Engineer: The target is a carbohydrate-binding protein from Bacillota.
Target sequence: MHHERVNVIPEIPRRGSEVSIKYKGILFENGADAIWMHYGFDGWSNVADLQMEKQHDGFYCKVKAEGRKDLNLCFKDSADHWDNNMGINWNIPIR
Starting nanobody: QVQLQESGGGLVQPGGSLRLSCSASGSVSSNFLFGWYRQALGKQRELVANILGSGSAFYIDSVKGRFTISRDNAKNMVYLQMNSLKPEDTAVYFCNANDLGGSGPSGGENYWGQGTQVTVSS

The predicted pose of the binder on its target:
Amino acid sequence: MHHERVNVIPEIPRRGSEVSIKYKGILFENGADAIWMHYGFDGWSNVADLQMEKQHDGFYCKVKAEGRKDLNLCFKDSADHWDNNMGINWNIPIR
Amino acid sequence: QVQLQESGGGLVQPGGSLRLSCSASGSVSSNFLFGWYRQALGKQRELVANILGSGSAFYIDSVKGRFTISRDNAKNMVYLQMNSLKPEDTAVYFCNANDLGGSGPSGGENYWGQGTQVTVSS
């Protein structure tokens, strides 16, 4: 069974454009009150944390696709628990 | 380092019950998320349920109300009580341990057991 735990719109963002991220993975499933997206570009360069907005169906944020190759994502909650997709993370191509 | 060993699988009639056990040894902490996954013949491995050290649990829809995950932190044991079993529950069940504490993008050790077969058949 596959459930989309991270939605990215658009799926292949153009460089410099806005990307919408929705998270409903293990931290959300297990009741996190606050989640930060930990993200970087082009193999984890320019890493930053962005607090996501909690909604009834997941956590949301938007970022600009500033990389040349990809946007790299994982997530953490206020208890220092991380969801890094079992070590793979999410790596969104940028065109 | 963590080692996982499942037990408790077997052959059972529809409507029956089984209790799976997972023994965890090694460097286990309260930040570990334990889970049960299953893989039916010819299918991909899928999550069944998981549980945090706090006791917070998650279940996939097809098992809600029938299966209960629990853990005994003192004994480093994780259990899956499976009631009202159906033929579609037939699969190899795997225990998984995922260290969520302070792992960042580069961390996150994942450990898998060998699996235990559950067969629900008349």
Every structure and every binding outcome discussed here is computed, not measured, so each one stands as a prediction.
Round one starts from that nanobody, which is the working design until something beats it. The edits are Gly104His and Gly108Asn, both in CDR3, counting straight along the chain. Do they reduce the binder's affinity for the target?

Analyst: Yes, predicted affinity drops plainly, and the working design stays as it is. Gly104 gives a backbone hydrogen bond to the target's Asn84, and His104 keeps only a light touch there. Gly108 grazes Asn84, while Asn108 has no lasting contact. Elsewhere, binder Ser56 loses a hydrogen bond to the backbone of Asn30, Leu100 comes away from Ile26, and Gly102 loses its backbone pairing with Asp80. A likely reason is that the added side chains crowd a tight spot, though the edits can't be separated.

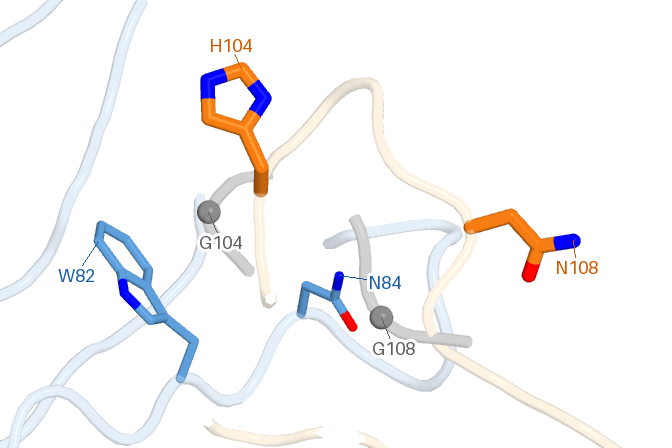
Close-up of Gly104His and Gly108Asn, with the old side chains gray, the new ones orange, and target residues Trp82 and Asn84 blue. Here and below, any dashes link polar atoms that lie close in one sampled model; a bond that most other predictions lack is treated as absent in the text.

Engineer: Next, Leu100Ile with Ser103Gly, also in CDR3. Would that variant outcompete the working design for the target?

Analyst: Yes, plausibly it would, so both edits are carried forward. Ile100 still lies against the target's His81 and keeps its backbone pairing with Trp82, but gives up Ile26. Gly103 grazes Trp82, as Ser103 did, without reaching Asn84. Pro105 gains a backbone hydrogen bond to Asn84. On the other side, Asn31 lets go of His81, and Ser56 loses its hydrogen bond to the Asn30 backbone. The contacts alone don't explain the predicted gain.

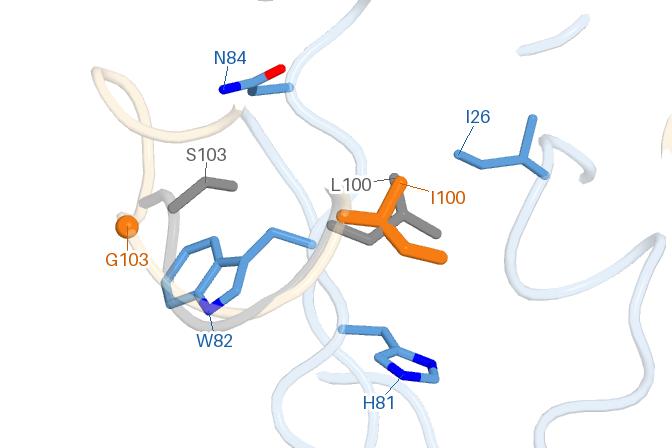
Close-up of Leu100Ile and Ser103Gly, with target residues Ile26, His81, Trp82 and Asn84.

Engineer: Now Leu33Trp in CDR1 together with Gly104Ile in CDR3. Explain what they do to binding.

Analyst: They are predicted to impair it badly, and neither is kept. In the working design, Leu33 rests against the target's Ile26, and Gly104 holds Asn84 through its backbone. The model finds no dependable pose for the variant, so no new contacts can be read. Both edits add bulk, which may be more than these close-fitting positions can take.

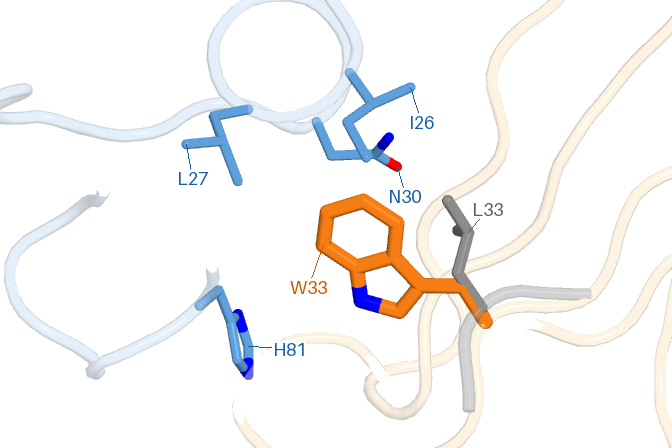
Close-up of Leu33Trp, with the variant laid onto the earlier design's pose and target residues Ile26, Leu27, Asn30 and His81 shown.

Engineer: I'm tempted to drop the next set from the panel: Leu52Gln and Phe58Asn in CDR2, with Ile100Tyr and Asn110Leu in CDR3. Would that mean missing a better binder?

Analyst: No, drop it; predicted binding declines by a wide margin. Leu52 lies against the target's Asn30, Phe58 against Glu29, Ile100 against His81, and Asn110 against Met86. Ile100 also pairs with Trp82 through the backbone. With the variant's placement uncertain, none of this can be counted on. Gln52 and Asn58 put polar groups where greasy ones sat, which may contribute, but four edits at once leave the blame shared.

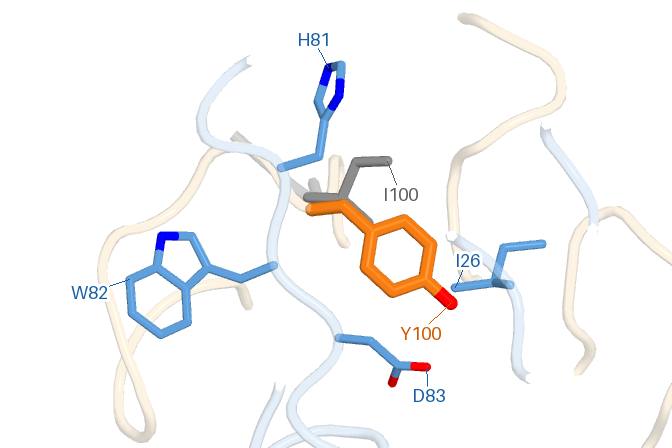
Close-up of Ile100Tyr, with target residues Ile26, His81, Trp82 and Asp83.

Engineer: Asn98Gln and Ser106Gly, both in CDR3. For binding to the target, is that variant an upgrade or a downgrade?

Analyst: Neither; the prediction is a sideways move, and the working design is unchanged. Asn98 only brushes the target's Ile26 and Met86, whereas Gln98 settles against Met86, probably because its side chain is longer. Position 106 grazes Asn84 with either residue. The improved contact at Met86 doesn't show up as stronger predicted binding.

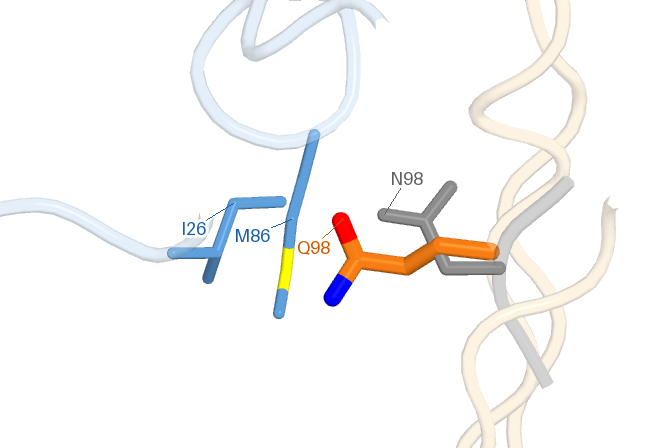
Close-up of Asn98Gln, with target residues Ile26 and Met86.

Engineer: The next round has Leu33Ile in CDR1, plus Ile100Tyr, Pro105Arg and Gly107Tyr in CDR3. Do these reduce the binder's affinity?

Analyst: Yes, and the predicted loss is large, so the working design stands. Pro105 sits against the target's His38, Trp44 and Cys74, with backbone hydrogen bonds to Asn84 and Asn89. Gly107 also holds Asn84 through its backbone, Leu33 covers Ile26, and Ile100 meets His81 and Trp82. The variant has no trustworthy pose. Arg105 brings charge and length to a spot filled by a compact, greasy proline, a plausible problem, though not one this set isolates.

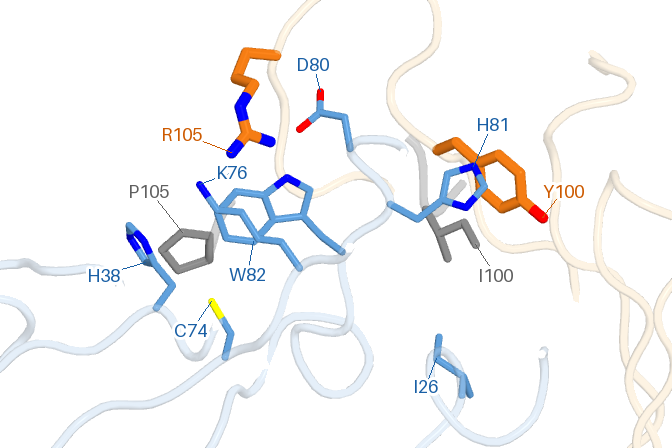
Close-up of Pro105Arg and Ile100Tyr, with the variant laid onto the earlier design's pose and target residues Ile26, His38, Cys74, Lys76, Asp80, His81 and Trp82 shown.

Engineer: Then Leu33Pro in CDR1 with Ser56Gly in CDR2. Would that variant outcompete the working design?

Analyst: No, plausibly it would lose heavily, and nothing carries over. Leu33 rests on the target's Ile26, while Ser56 at this stage only skims Asn30. The model can't place the variant reliably. Both edits shrink the side chain, so less surface may be left to cover Ile26 and Asn30. Leu33 has the more substantial contact to lose, but the pair was not split.

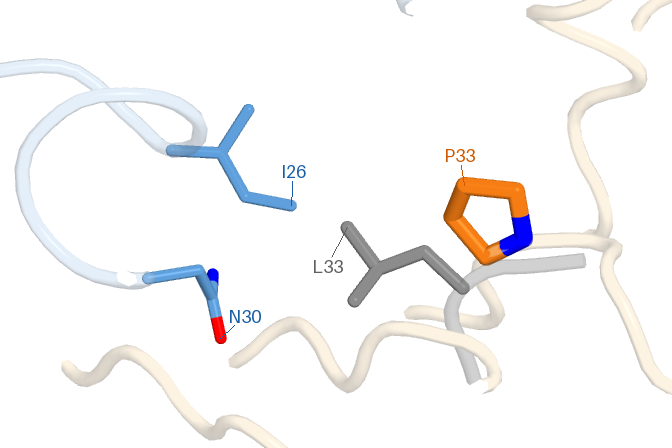
Close-up of Leu33Pro, with target residues Ile26 and Asn30.

Engineer: Ile100Val and Gly104Trp, both in CDR3. Explain what they do to the binding.

Analyst: They are expected to impair it severely, so the working design is kept. Ile100 touches the target's His81 and pairs with Trp82, and Gly104 bonds to Asn84 through its backbone. The variant's pose is too uncertain to show what replaces these. Val100 is a modest trim, whereas Trp104 puts the largest side chain where there was none, so Trp104 is the likelier culprit. That remains an inference.

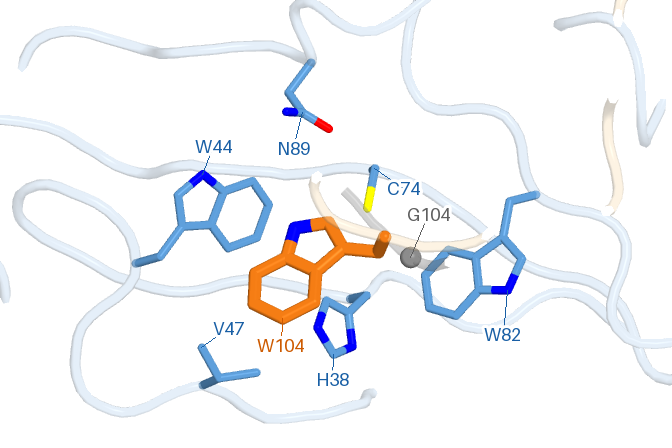
Close-up of Gly104Trp, with target residues His38, Trp44, Val47, Cys74, Trp82 and Asn89.

Engineer: I'm tempted to drop Ile100Ser with Gly101Arg, neighbors in CDR3. Would that mean missing a better binder?

Analyst: No, drop it; binding is predicted to fall far below the working design. Ile100 has the contacts with the target's His81 and Trp82, and Gly101 lightly touches Asp80 and His81. No pose of the variant can be relied on. Ser100 is smaller and polar, so it probably covers His81 less well. Arg101 could in principle attract the negative Asp80, but any such help doesn't rescue the pair.

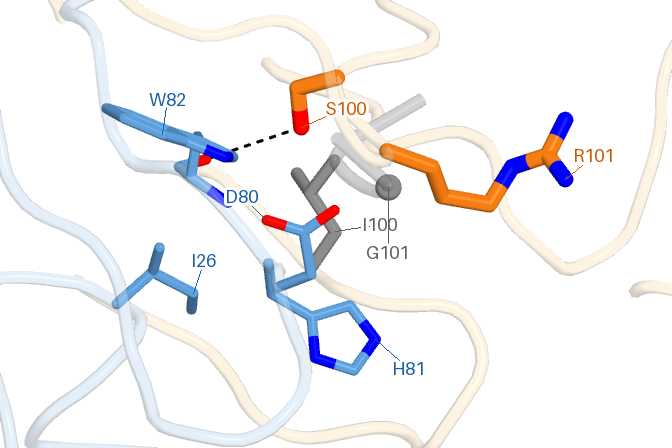
Close-up of Ile100Ser and Gly101Arg, with target residues Ile26, Asp80, His81 and Trp82.

Engineer: Leu52Glu in CDR2 and Gly107Lys in CDR3. Is that variant an upgrade or a downgrade?

Analyst: A downgrade, plainly, according to the predictions, and the edits are left behind. The binder also shifts to a different pose. Leu52 had lain against the target's Asn30; Glu52 now skims Asp80 and Trp82. Gly107 had a backbone hydrogen bond to Asn84, and Lys107 has no lasting contact. A negative Glu52 beside the negative Asp80 is probably unfavorable, but the shift in pose involves both edits.

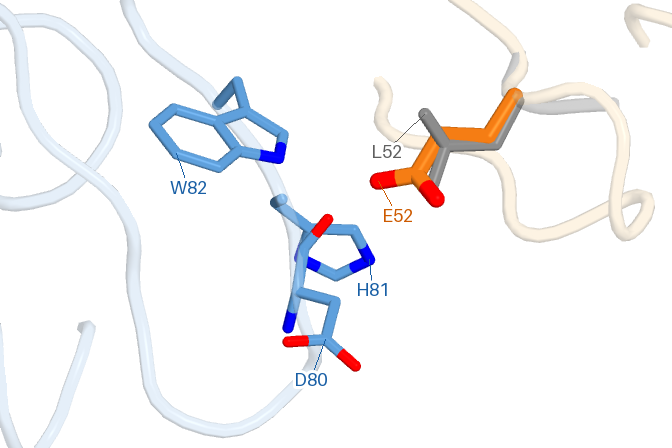
Close-up of Leu52Glu, with the old binder laid onto the new pose and target residues Asp80, His81 and Trp82 shown.

Engineer: Phe58Tyr in CDR2 with Ile100Phe in CDR3. Do they reduce the binder's affinity?

Analyst: Yes, predicted affinity falls sharply, and the working design remains. Phe58 lies along the target's Glu29, and Ile100 has its place at His81 and Trp82. The new complex is not modelled with any certainty. Phe100 is bulkier than isoleucine and Tyr58 adds a polar group; either could disturb the fit, and this round can't say which does.

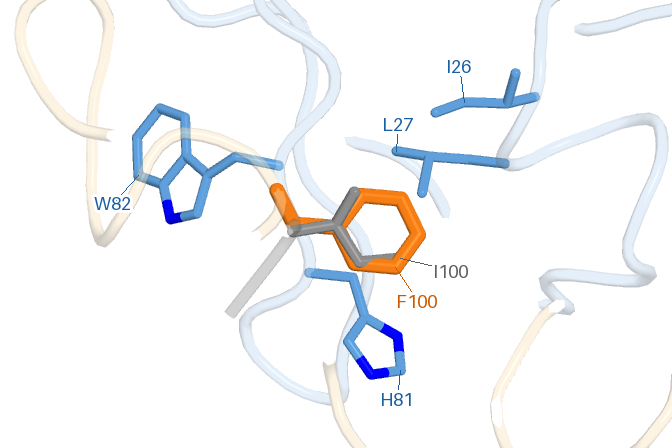
Close-up of Ile100Phe, with target residues Ile26, Leu27, His81 and Trp82.

Engineer: Gly102Ile and Ser106Asp, both in CDR3. Would that variant outcompete the working design?

Analyst: No, plausibly it would lose, by a plain margin, so neither edit stays. Gly102 pairs with the target's Asp80 backbone to backbone; Ile102 loses that and merely grazes Trp82. Position 106 skims Asn84 before and after. Nearby, Pro105 loses its contact with His38 and its hydrogen bond to Asn84. The bulk of Ile102 may be what disturbs the pairing at Asp80.

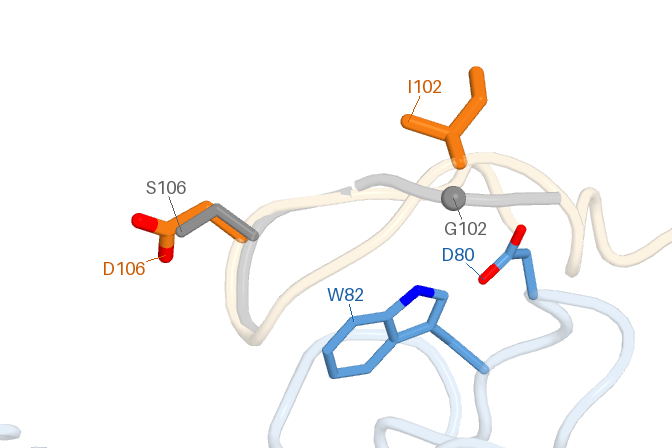
Close-up of Gly102Ile and Ser106Asp, with target residues Asp80 and Trp82.

Engineer: Phe58Tyr returns, now with Gly101Asn, Gly102Ile and Asn110Gln. Explain what this set does to the binding.

Analyst: It is predicted to impair binding heavily, and the working design holds. At stake are Phe58 against the target's Glu29, the backbone pairing of Gly102 with Asp80, Asn110 against Met86, and the light touch of Gly101 on Asp80 and His81. The model gives no firm placement to compare. Side chains added at both glycines may crowd the loop, but the share of each edit is unknown.

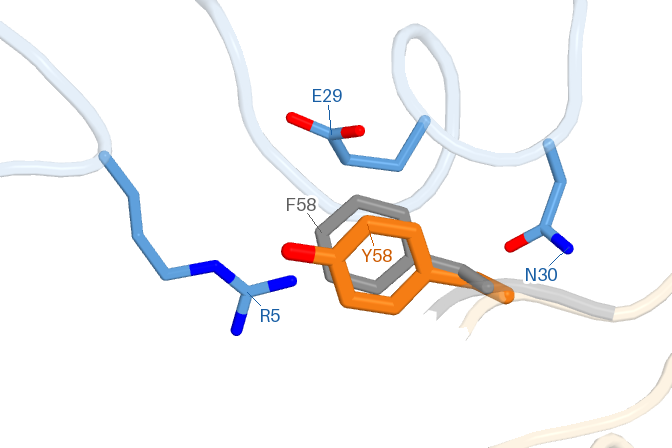
Close-up of Phe58Tyr, with target residues Arg5, Glu29 and Asn30.

Engineer: I'm tempted to drop Leu52Phe in CDR2 with Asn98Gln, Asp99Asn and Ser106Gly in CDR3. Would that mean missing a better binder?

Analyst: Yes, keep it; it is predicted to bind better, and all four edits join the working design. Leu52 reached only the target's Asn30, whereas Phe52 spreads over Ile26, Glu29 and Asn30, as a larger aromatic ring plausibly could. Gln98 again lies against Met86, position 106 still grazes Asn84, and position 99 has no lasting contact either way. Ser56 gains a hydrogen bond to Asn30. Asn98Gln and Ser106Gly made no difference as a pair earlier, so Leu52Phe is a good candidate for the gain, though Asp99Asn or the combination could matter.

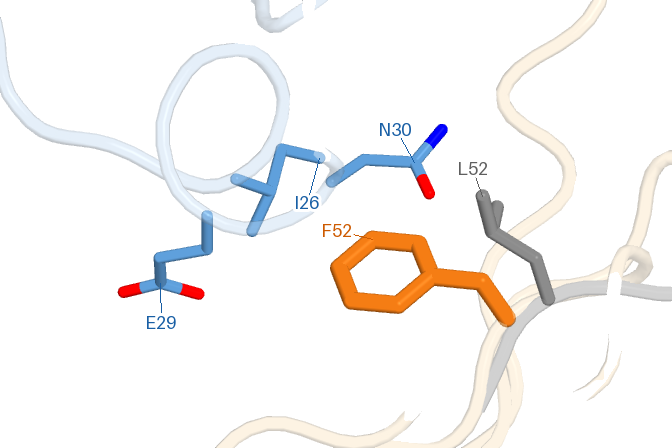
Close-up of Leu52Phe, with target residues Ile26, Glu29 and Asn30.

Engineer: From that new working design, Phe52Trp in CDR2 with Gly107Phe in CDR3. Upgrade or downgrade?

Analyst: A downgrade, and a large one by prediction; the working design keeps Phe52 and Gly107. Phe52 covers the target's Ile26, Glu29 and Asn30, and Gly107 bonds to Asn84 through its backbone. The variant yields no pose worth reading. Both edits enlarge the side chain, so crowding is a reasonable suspicion at either position.

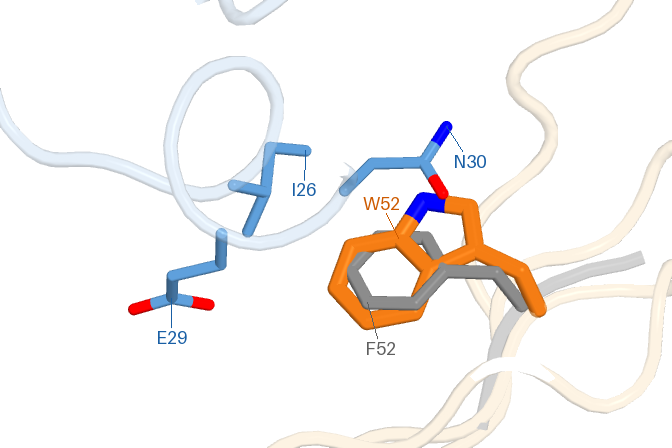
Close-up of Phe52Trp, with the variant laid onto the earlier design's pose and target residues Ile26, Glu29 and Asn30 shown.

Engineer: Phe52Leu, which restores the original residue, with Gly104Leu in CDR3. Do these reduce the binder's affinity?

Analyst: Yes, predicted affinity drops a long way, and neither edit is adopted. Leu52 retreats to the target's Asn30 alone, giving up Ile26 and Glu29, and Ser56 loses its hydrogen bond to Asn30. Gly104's backbone bond to Asn84 becomes a passing touch from Leu104. Earlier working designs had Leu52 and still ranked well above this, so the bulk of Leu104 probably accounts for much of the fall.

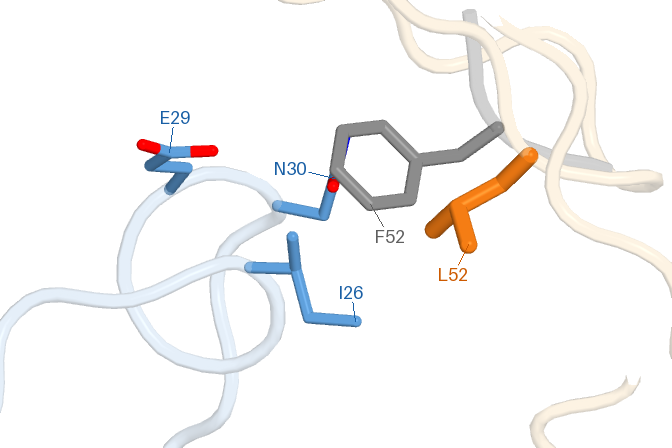
Close-up of Phe52Leu, with target residues Ile26, Glu29 and Asn30.

Engineer: Leu33Glu in CDR1, Ser56Glu in CDR2, and Gly103Pro with Pro105Phe in CDR3. Would that variant outcompete the working design?

Analyst: No, plausibly it would lose by a wide margin, and the working design is untouched. The pose changes. Glu33 has no lasting contact, where Leu33 had the target's Ile26; a charged group is a poor match for that greasy side chain. Glu56 trades the hydrogen bond to Asn30 for one to His81. Pro103 now lies against His38, Cys74 and Trp82, but Phe105 only grazes Asn89, losing Pro105's contacts with His38, Trp44 and Cys74 and its bond to Asn84.

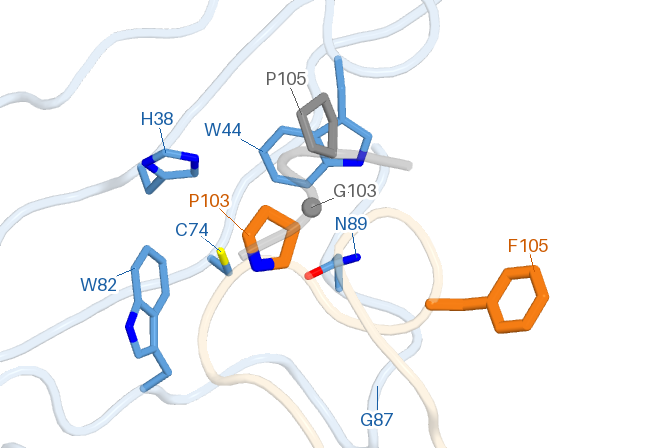
Close-up of Pro105Phe and Gly103Pro, with the old binder laid onto the new pose and target residues His38, Trp44, Cys74, Trp82, Gly87 and Asn89 shown.

Engineer: Gly55Ser and Ala57Pro, both in CDR2. Explain what they do to the binding.

Analyst: They are predicted to enhance it, and both are carried forward. Gly55 had no lasting contact; Ser55 lies against the target's Asn30 and its side chain hydrogen-bonds to that residue's backbone, which a glycine has no side chain to do. Position 57 makes no lasting contact before or after. Tyr37 gains a hydrogen bond to Arg5. Phe52 moves from Ile26 to His81, and Ser56 loses its bond to Asn30. Ser55 offers the clearest reason for the gain, but Pro57 was not tested apart from it.

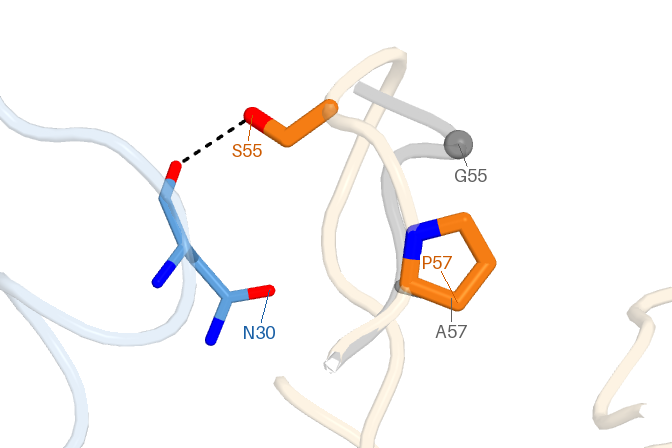
Close-up of Gly55Ser and Ala57Pro, with the old binder laid onto the new pose and target residue Asn30 shown.

Engineer: Which design comes out best overall?

Analyst: The one that has just taken on Ser55 and Pro57. It is predicted to bind far better than the starting nanobody, with a confidently modelled interface. It combines Leu52Phe, Gly55Ser, Ala57Pro, Asn98Gln, Asp99Asn, Leu100Ile, Ser103Gly and Ser106Gly.
Final design: QVQLQESGGGLVQPGGSLRLSCSASGSVSSNFLFGWYRQALGKQRELVANIFGSSSPFYIDSVKGRFTISRDNAKNMVYLQMNSLKPEDTAVYFCNAQNIGGGGPGGGENYWGQGTQVTVSS

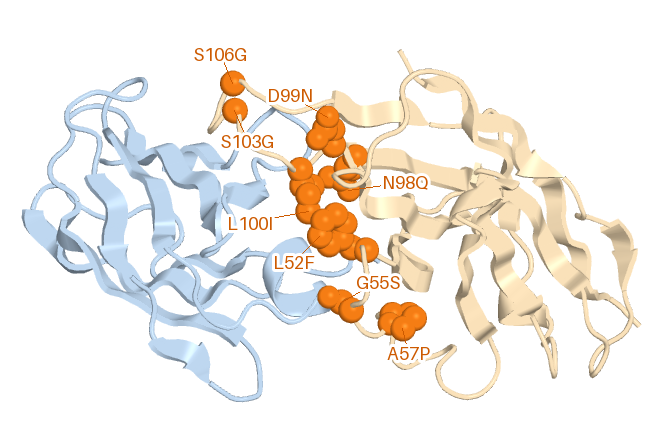
The whole final complex, with the target pale blue, the binder pale orange, and the side chains that differ from the start as orange spheres.

Engineer: So what does this target want from a binder?

Analyst: The predictions favor a CDR3 that stays slim where its backbone does the work. Gly102 pairs with the target's Asp80, and Gly104 and Gly107 bond to Asn84. Every larger residue tried at these positions came in a losing set, so they are best left as glycine, though none was tested alone.

Around them, compact greasy side chains are favored. Pro105 fills the area around His38, Trp44, Cys74 and Trp82, and sets with arginine or phenylalanine there fell. Ile100 suits His81 and Trp82; sets with tyrosine, phenylalanine, valine or serine lost, always with other edits present. Leu33 belongs against Ile26, and no replacement appeared in a winning set.

In CDR2, a mid-sized aromatic at 52 looks best: Phe52 came in with a gain, while sets with tryptophan, glutamine or glutamate there declined. Phe58 lies against His3 and Glu29 and is worth keeping. Ser55 serves Asn30 with a small polar side chain, and Asn50 hydrogen-bonds to Glu29, though position 50 was never varied. At the Met86 edge, Gln98 and Asn110 both make contact, but Gln98 showed no benefit when paired only with Ser106Gly.

What to avoid, on these predictions, is bulk on the CDR3 glycines that hold Asp80 and Asn84, and charge at 33, 52 or 105. Edits mostly came in groups, so single changes at these positions would be the most informative next test.